Editing a minibinder against a phage integrase SAM-like domain

The target is a bacterial phage integrase SAM-like domain-containing protein.

Target sequence: MRVPFSAPEGGSILAAYDRLIQENRTPTCFAVKQLLGSASSSRMVLAEFGKYCEKRQQEVGTRITQLTANKYHRLLRYMTEYIRDIYHKEDLPLETIDYAYVDGLNTYMQTAYNCHNNGAVNLLCCLKNFILYAIRNEWIEKIVIFVM

Starting binder sequence: LSLEALRSFVRFDRILRRLARRAKGLPPEEEEDPEDLTPEEVIRAFEESQARSDAFEARLNAAGDDDDDDDDAAAQ

Predicted starting complex, target first:
């Protein structure tokens, strides 16, 4: 196998392989499938966070306020647009969330939506609550999210 | 419950705390690399992080929206 560094993003096994190498990650078959975003066994960020937002919405009036639920829905919208604008994808596997994703999301929210530093941090705390939920449901047995 | 999952979450929590301190104009805290923590230290850090998350949501529910900005374009 030679040099697929020029291969299109996300559409080629060779491109996924190269991306893993550039990220100093072991290019296992599982990791390659995750980067291609094709495995039906992979849990996706927006799909799962969307379900979490609906769960929180149903808890309005008993466990949280509507304003709190609104923050979760706002974060969903922001992440959807962020992934489209920056990653050029409709969704990402949960395992691809890393430091660059979180730092970039923080910056994106402050520049694209005029969200202040405190507002952006509060939305990231909502993301933290989702990650806690995912861990409790054992969706993430190895959290590679921040290993790199 | 995997130790590596907890360790990764502790790393995520530290990123958020660093961003929060920066938003307040405070210097970053000196912290050991989560990879260097003993298992007992990881568990303690995780429990502290959970407590902070519970407190955060309690603040949101009690105060509504006073911890932040409302400059969301959709809110116009």
């Amino acid at each position: 196998m030679r040099v697929p560094f020029s291969a299109p993003e996300g559409g080629s096994i060779l491109a996924a392989y190269d991306r893993l190498i550039q990220e100093n990650r072991t290019p296992t078959c599982f990791a390659v499938k995750q980067l291609l975003g094709s495995a039906s066994s992979s849990r996706m960020v927006l799909a799962e966070f969307g379900k979490y937002c609906e769960k929180r919405q149903q808890e309005v009036g008993t466990r949280i306020t509507q304003l709190t639920a609104n923050k979760y829905h706002r974060l969903l919208r922001y992440m959807t647009e962020y992934i489209r604008d920056i990653y050029h994808k409709e969704d990402l596997p949960l395992e691809t969330i890393d430091y660059a994703y979180v730092d970039g999301l923080n910056t994106y929210m402050q520049t694209a939506y005029n969200c202040h530093n405190n507002g952006a941090v509060n939305l990231l705390c909502c993301l933290k609550n989702f990650i806690l939920y995912a861990i409790r449901n054992e969706w993430i047995e190895k959290i590679v999210i921040f290993v790199m | 419950l995997s130790l590596e999952a907890l360790r990764s979450f502790v790393r995520f929590d530290r990123i958020l705390r660093r961003l929060a301190r920066r938003a307040k104009g405070l210097p970053p805290e000196e912290e050991e690399d989560p990879e260097d923590l003993t298992p007992e230290e990881v568990i303690r850090a995780f429990e502290e992080s959970q407590a902070r998350s519970d407190a955060f949501e309690a603040r949101l529910n009690a105060a509504g929206d006073d911890d932040d900005d409302d400059d969301d374009a959709a809110a116009q």

None of these binders has been made or assayed, so every structure and binding effect here is a prediction.

What happens with p.Phe56Trp, at a residue in the binder's second helix that rests against the target's Asn122, Cys125 and Cys126? The edit is predicted to strengthen binding, and this variant becomes the baseline. Tryptophan keeps those contacts, reaches the target's Lys71 and hydrogen-bonds to Asn122. Its larger ring probably fills the site better, and it carries an NH donor that phenylalanine lacks.

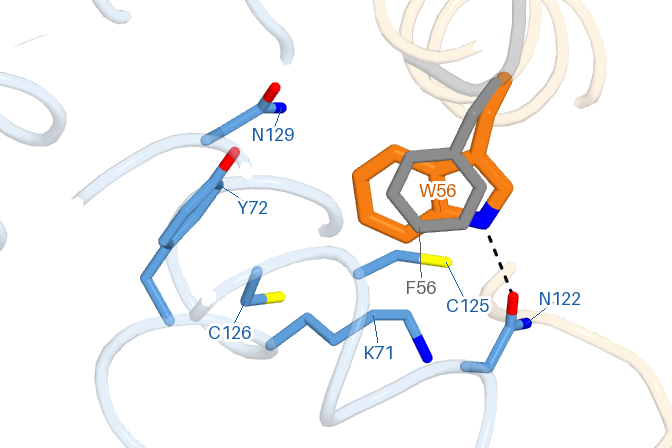
The p.Phe56Trp edit near target Lys71, Asn122, Cys125 and Cys126, with the old side chain gray, the new one orange and the target's residues blue. Here and below, any dashes link polar atoms that lie close in one sampled model; the text goes by what most predictions agree on, which may be fewer bonds.

How does p.Glu47Ala + p.Asp70Leu fare, when Glu47 has no lasting contact and Asp70, in the third helix, forms salt bridges with the target's Lys71 and Arg74? Predicted binding is essentially unchanged, so the baseline stays. Ala47 makes no steady contact either, while Leu70 lies against target His116. The new packing may offset the lost charge pairing.

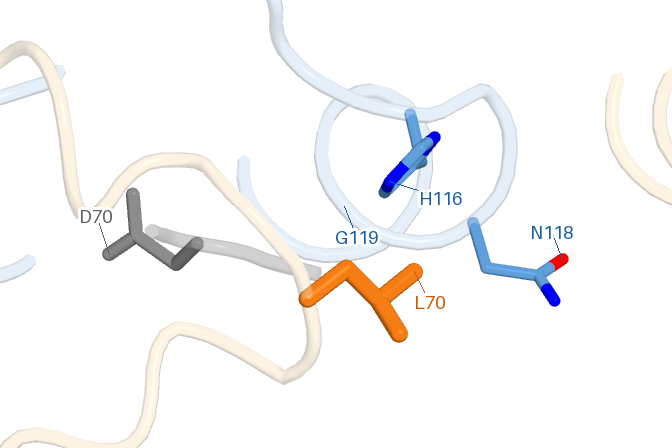
The p.Asp70Leu edit near target His116, Asn118 and Gly119, with the old binder laid onto the new pose.

Glu57 forms a salt bridge with the target's Arg56 and hydrogen bonds with Tyr72 and Asn129, whereas Asp71 only grazes target His116. What follows from p.Glu57Ile + p.Asp71Glu? The pair is predicted to weaken binding greatly and is dropped. Ile57 hardly meets the target, and Glu71 finds no partner. The likely cause is that a hydrocarbon side chain cannot replace glutamate's polar bonds.

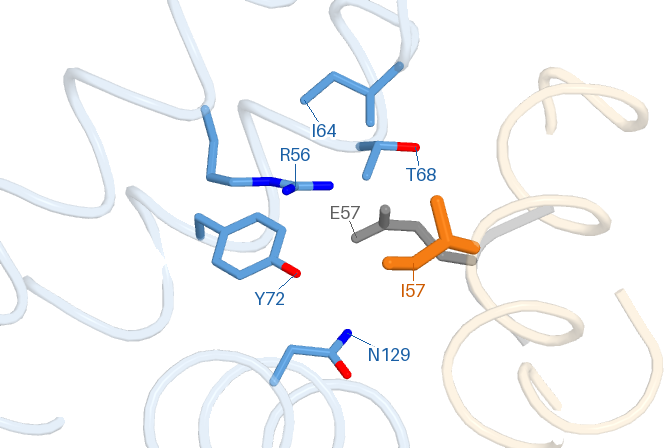
The p.Glu57Ile edit near target Arg56, Tyr72 and Asn129.

What about p.Ser8Arg + p.Trp56Leu, which changes a first-helix serine with no steady contact and the tryptophan on target Lys71, Asn122, Cys125 and Cys126? A large predicted loss of binding leaves the baseline in place. Arg8 reaches target Phe146, but Leu56 retains only Cys125, and the binder shifts position. Leucine is probably too small here, although the arginine could also contribute.

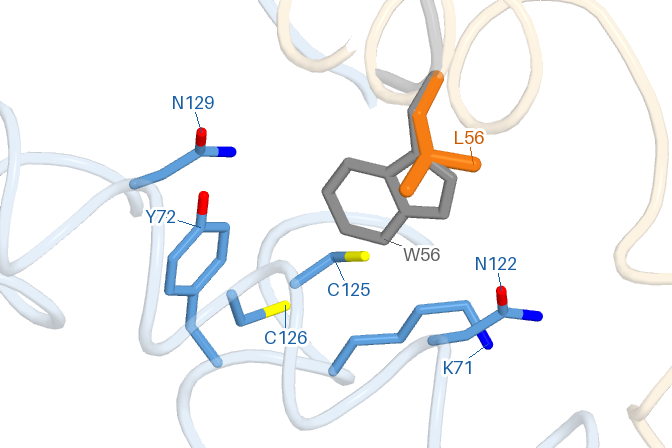
The p.Trp56Leu edit near target Lys71, Asn122, Cys125 and Cys126.

Ala5 brushes the target's Ile140 and Val144, and Ile43 has no regular partner. What does p.Ala5Leu + p.Ile43Arg do? It is predicted to strengthen binding, and both edits enter the baseline. Leu5 settles against target Ile135, while Arg43 stays clear of the interface. Added hydrophobic packing is a plausible explanation, but neither edit is tried alone.

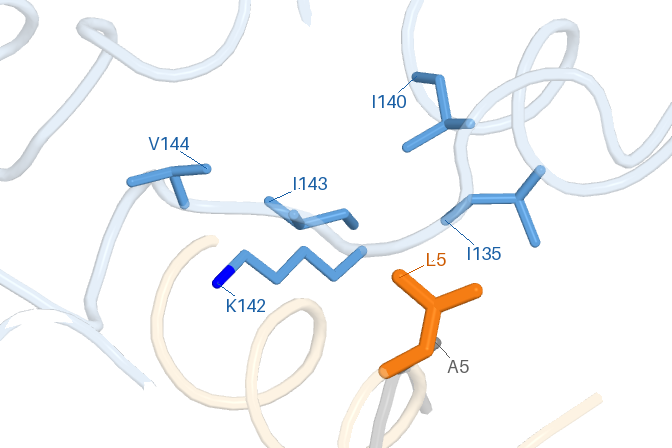
The p.Ala5Leu edit near target Ile135, Ile140 and Val144.

How does binding respond to p.Ser49Tyr + p.Asp67Leu, given that Ser49 hydrogen-bonds to target Lys128 through both side chain and backbone, and Asp67 skims target Lys71 and Arg74? It is predicted to weaken sharply, and neither edit is kept. Tyr49 only grazes Lys128, and Leu67 only grazes Lys71. The ring may be too bulky to preserve serine's bonds, and removing a negative charge near basic residues may add to the cost.

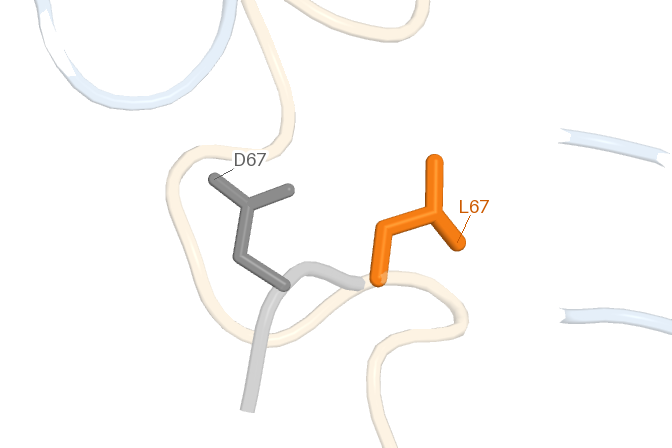
The p.Asp67Leu edit, with the old binder laid onto the new pose and no target residue close enough to draw.

What comes of p.Glu57Gln + p.Asp71Tyr, where Glu57 bonds to target Arg56, Tyr72 and Asn129 and Asp71 has no steady contact? The variant is predicted to weaken binding and is set aside. Tyr71 gains nothing, and Gln57 loses the salt bridge and the hydrogen bonds. Since glutamine has nearly the shape of glutamate, the negative charge appears to matter.

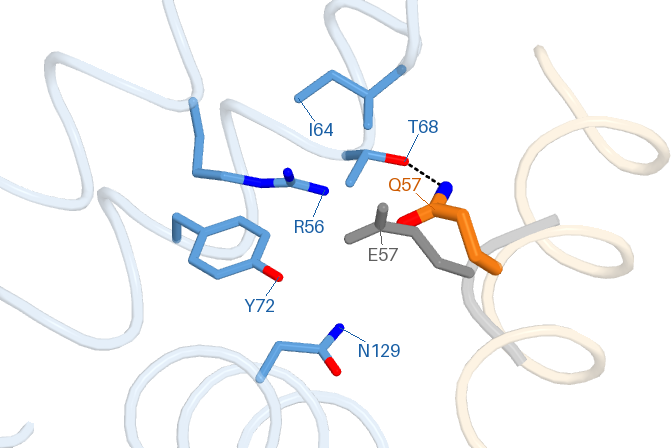
The p.Glu57Gln edit near target Arg56, Tyr72 and Asn129.

Phe9 packs against the target's Lys128, Ile131, Leu132 and Ile135, and Leu16 against Leu124 and Lys128. Lys24 just reaches target Asn118, and Ala63 has no partner. Where does p.Phe9Leu + p.Leu16Phe + p.Lys24Met + p.Ala63Gly lead? Binding is predicted to weaken severely, so the baseline holds. Leu9 keeps only Ile135, Phe16 adds target Val102 and Leu127, and the binder moves. Met24 and Gly63 add no contacts. Redistributing bulk along the first helix probably spoils the fit, and glycine may destabilize the second helix.

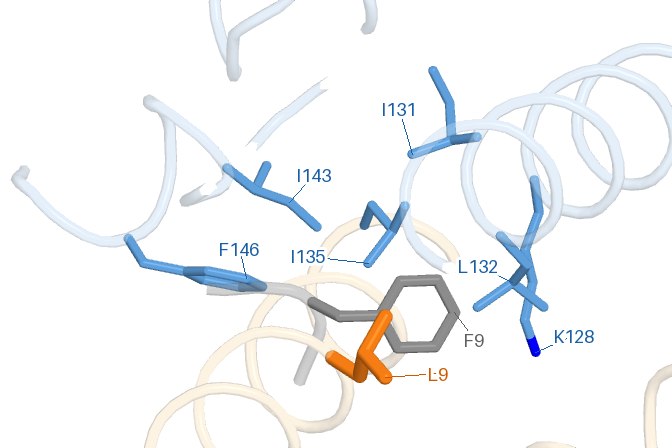
The p.Phe9Leu edit near target Lys128, Ile131, Leu132 and Ile135.

What is the effect of p.Ala23Tyr + p.Asp69His, with Ala23 resting on target Asn117 and Asp69 making no steady contact? Predicted binding stays about level, and the edits are not carried forward. Tyr23 hydrogen-bonds to target Asn106 and Gln110 and packs against Asn117 and Val121, while His69 brushes target Gly119. The contacts do not explain the lack of gain.

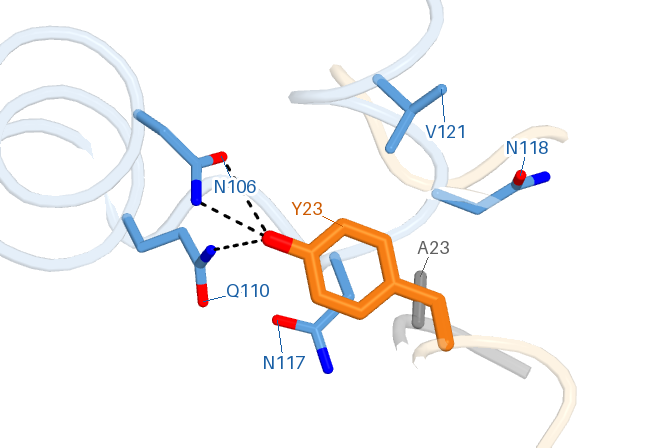
The p.Ala23Tyr edit near target Asn106, Gln110, Asn117 and Val121.

Gln50 lies against the target's Leu132, and the loop residue Gly64 grazes target Leu67. How does p.Gln50Tyr + p.Gly64Ala compare? There is no clear change in predicted binding, and the baseline remains. Tyr50 only skims target Leu132 and Arg136, and Ala64 touches as lightly as glycine does. Neither seems to bury useful new surface.

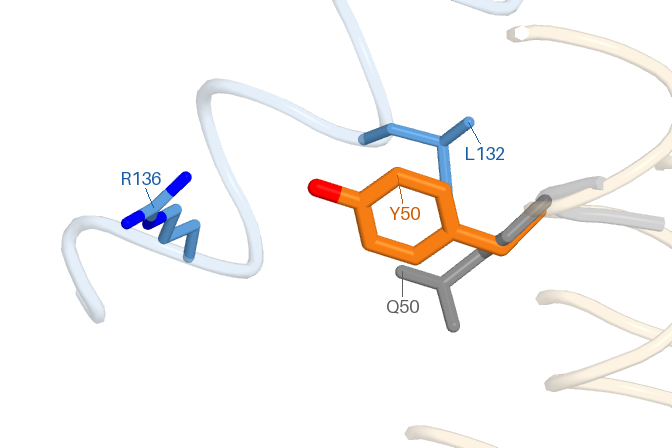
The p.Gln50Tyr edit near target Leu132 and Arg136.

What happens with p.Asp13Tyr + p.Leu19Trp, replacing a salt bridge partner of target Lys128 and a leucine that rests on target Asn106? Together they are predicted to weaken binding, and the variant is discarded. Trp19 spreads over the target's Tyr99, Val102, Asp103, Asn106 and Leu124. Tyr13 packs against Lys128 but cannot pair with its charge, which may cost more than the tryptophan adds.

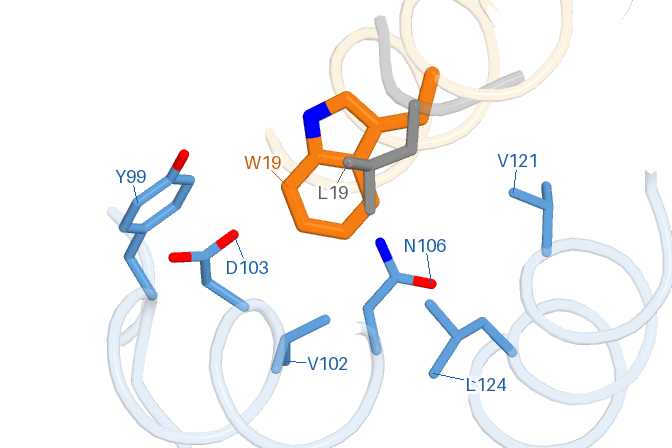
The p.Leu19Trp edit near target Tyr99, Val102, Asp103, Asn106 and Leu124.

And what of p.Leu19Trp + p.Asp71Val, again starting from Leu19 on target Asn106, with Asp71 lacking a steady partner? This combination is predicted to strengthen binding and becomes the baseline. Trp19 covers the same patch as before, and Val71 lightly touches target Tyr78 and Cys115. The contrast suggests that the broad ring suits this partly hydrophobic surface and that losing Asp13 is the previous variant's problem, though valine may also help.

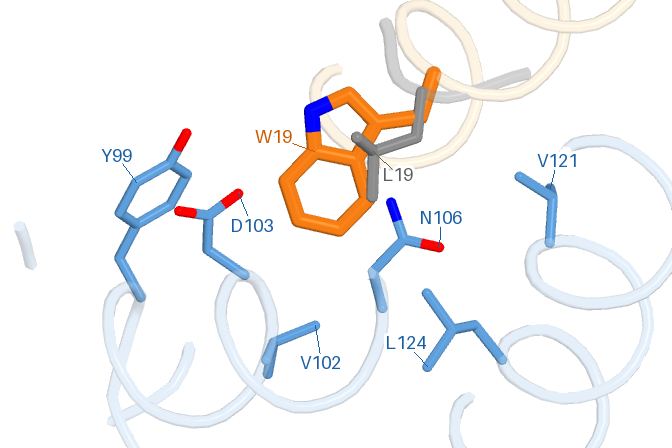
The p.Leu19Trp edit near target Tyr99, Val102, Asn106 and Leu124.

Leu1 sits on the target's Ile135 and Ile15 on Tyr99, while Asp70 and Ala74 have no steady contacts in this baseline. What does p.Leu1Gln + p.Ile15Leu + p.Asp70Leu + p.Ala74Leu bring? The set is predicted to strengthen binding, and all of it is carried forward. Gln1 adds a hydrogen bond to the Ile135 backbone, and Leu15 stays on Tyr99. Leu70 and Leu74 meet target Asn122 and Cys125, respectively, perhaps steadying the third helix. The credit cannot be divided, and the earlier variant containing Leu70 shows no gain.

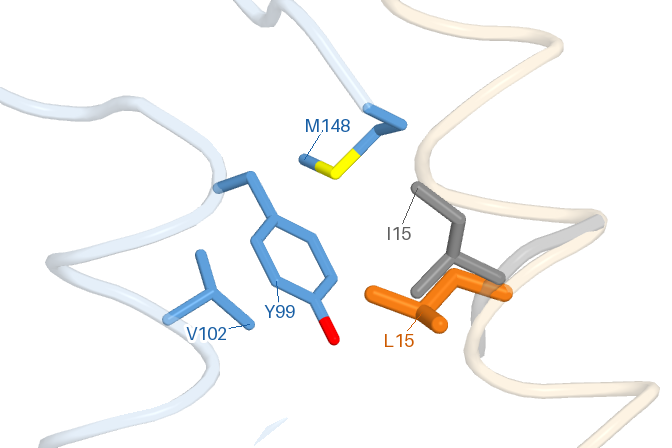
The p.Ile15Leu edit near target Tyr99, Val102 and Met148.

How does p.Leu5His + p.Leu70Tyr turn out, when Leu5 packs against target Ile135 and Ile140, and Leu70 against target Asn122? Much weaker binding is predicted, so the baseline is retained. His5 leaves Ile135, contacting target Glu141 and Ile143 and hydrogen-bonding to the Ile140 backbone. Tyr70 stays on Asn122, but binder Asp54 loses its salt bridge to target Arg136, and Trp56 loses target Lys71. Either a polar ring among isoleucines or extra bulk at position 70 could be responsible.

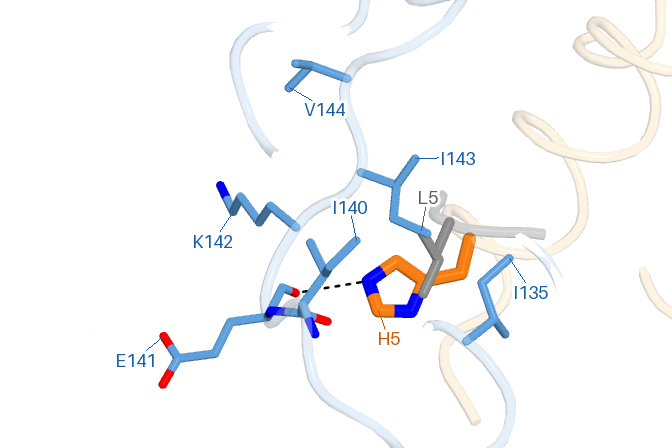
The p.Leu5His edit near target Ile135, Ile140, Glu141 and Ile143.

What does p.Leu70Ser do on its own to the leucine resting on target Asn122? It is predicted to weaken binding and is not adopted. Ser70 hydrogen-bonds to Asn122, but the contacts of binder Asp54 and Trp56 with target Arg136 and Lys71 disappear again. A hydrogen bond apparently does not make up for leucine's packing.

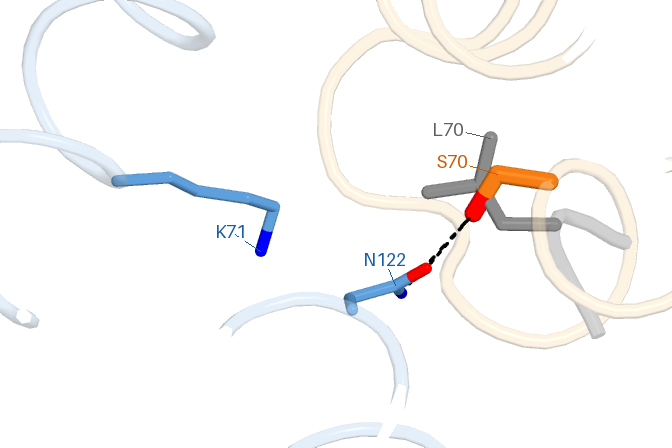
The p.Leu70Ser edit near target Lys71 and Asn122.

Ser8 now hydrogen-bonds to the backbone of target Phe146, and Ser53 to target Lys128. What results from p.Ser8Val + p.Ser53Phe? Binding is predicted to weaken, and both serines stay. Val8 meets target Ile145, and Phe53 lies on target Cys125, Lys128 and Asn129. Both hydrogen bonds are gone, and binder Gln50 loses target Leu132 and Arg136, so the added bulk probably displaces more than it contributes.

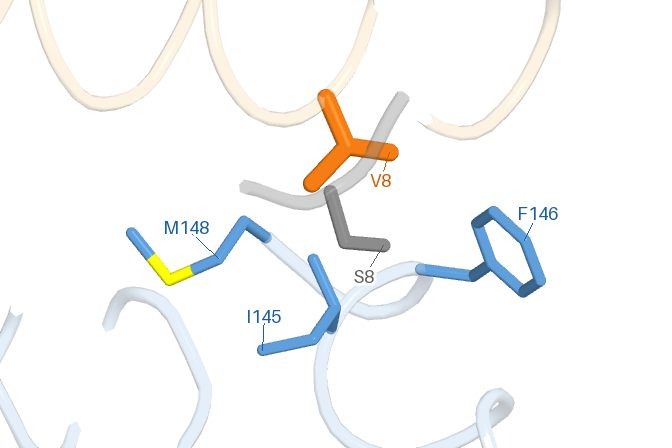
The p.Ser8Val edit near target Ile145, Phe146 and Met148.

Arg11 touches the target's Met148, Phe46 packs against Leu132 and Ile135, Ser53 bonds to Lys128, and Leu60 rests on Thr68. How does p.Arg11Tyr + p.Phe46Met + p.Ser53Phe + p.Leu60Phe perform? It is predicted to weaken binding substantially, leaving the baseline unchanged. Tyr11 adds target Phe146, Phe53 meets target Cys125 and Asn129, and Phe60 adds target Leu67 and Lys71. However, Met46 only grazes Leu132, and position 53 loses its hydrogen bond. These losses may outweigh the new aromatic packing.

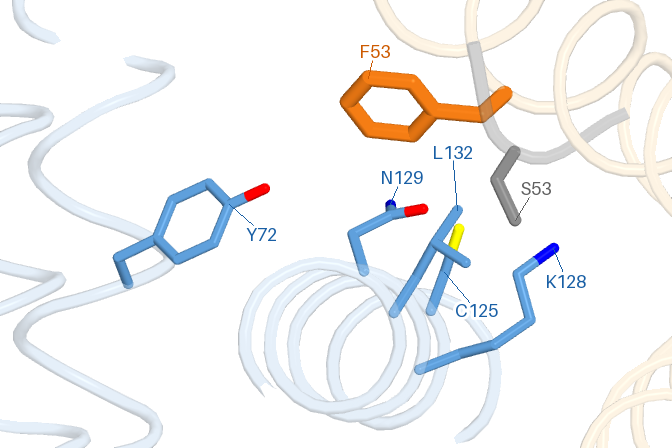
The p.Ser53Phe edit near target Cys125, Lys128 and Asn129.

What about p.Leu70Val, which puts a shorter, branched side chain in place of the leucine on target Asn122? This edit is predicted to weaken binding, so leucine stays. Val70 still packs against Asn122, yet binder Asp54 and Trp56 lose the same contacts as with serine and tyrosine. Hydrophobicity alone seems insufficient, and leucine's reach or its greater preference for helices may matter.

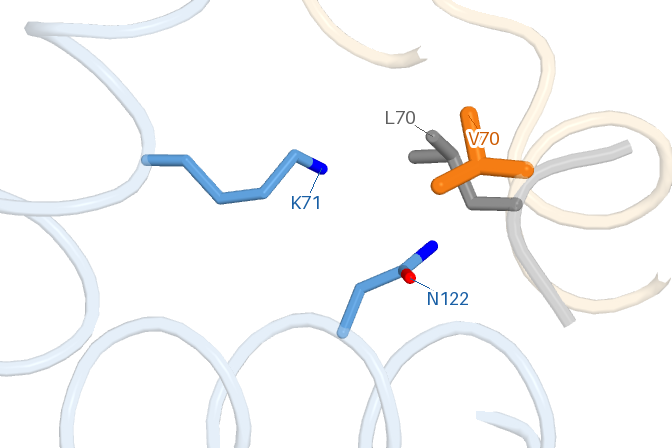
The p.Leu70Val edit near target Lys71 and Asn122.

Leu15 packs against the target's Tyr99, while Asn61 rests on Ile64 and hydrogen-bonds to Thr68 and the Thr65 backbone. What does p.Leu15Asp + p.Asn61His do? The variant is predicted to weaken binding greatly and is dropped. Asp15 hardly reaches Tyr99, and His61 lies on Ile64 and Thr65 without either hydrogen bond. A charge beside the aromatic ring and the loss of asparagine's amide are both plausible causes.

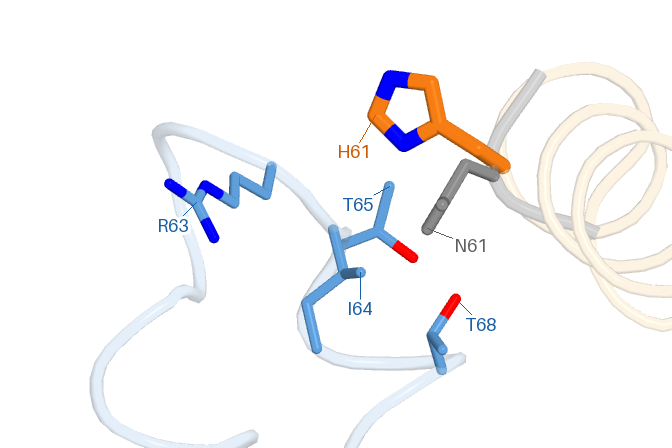
The p.Asn61His edit near target Ile64, Thr65 and Thr68.

The best design is therefore the last baseline, p.Leu1Gln + p.Ala5Leu + p.Ile15Leu + p.Leu19Trp + p.Ile43Arg + p.Phe56Trp + p.Asp70Leu + p.Asp71Val + p.Ala74Leu. It is predicted to bind far more strongly than the starting design, and its interface is modelled with confidence.

Final binder sequence: QSLELLRSFVRFDRLLRRWARRAKGLPPEEEEDPEDLTPEEVRRAFEESQARSDAWEARLNAAGDDDDDLVDALAQ

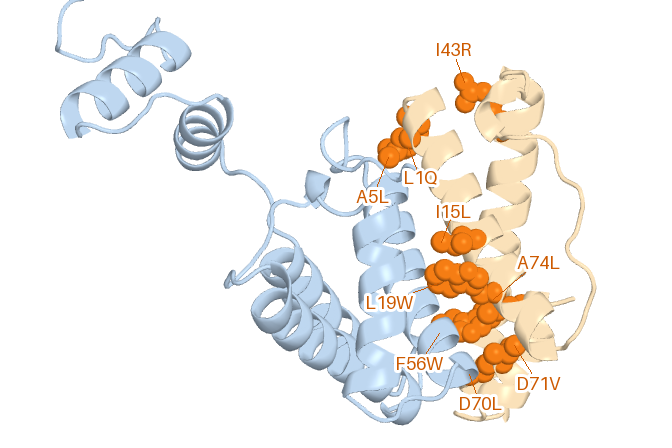
The whole final complex, with the target pale blue, the binder pale orange and the side chains that differ from the start as orange spheres.

Against this target, the predictions favor a hydrophobic face built from the binder's Leu5, Phe9, Phe12, Leu15, Leu16, Trp19 and Phe46, covering the target's Tyr99, Val102, Leu124, Leu127, Ile131, Leu132 and Ile135. They also favor tryptophan at binder position 56, over target Cys125 and Cys126, and leucine at position 70, against target Asn122. These last two preferences have the most direct support because they come from single edits.

The favored polar contacts pair binder Glu57 with target Arg56 and Tyr72, binder Asp13 with target Lys128, and binder Asn61 with target Thr65 and Thr68. Small serines appear to suit binder positions 8, 49 and 53. The predictions argue against removing the charges at positions 13 and 57, crowding the serine sites, shrinking the rings at 9, 46 and 56, or placing polar side chains at 5 and 15, although these warnings come from combined edits. New contacts seem to help most when they leave this core packing and these polar bonds intact.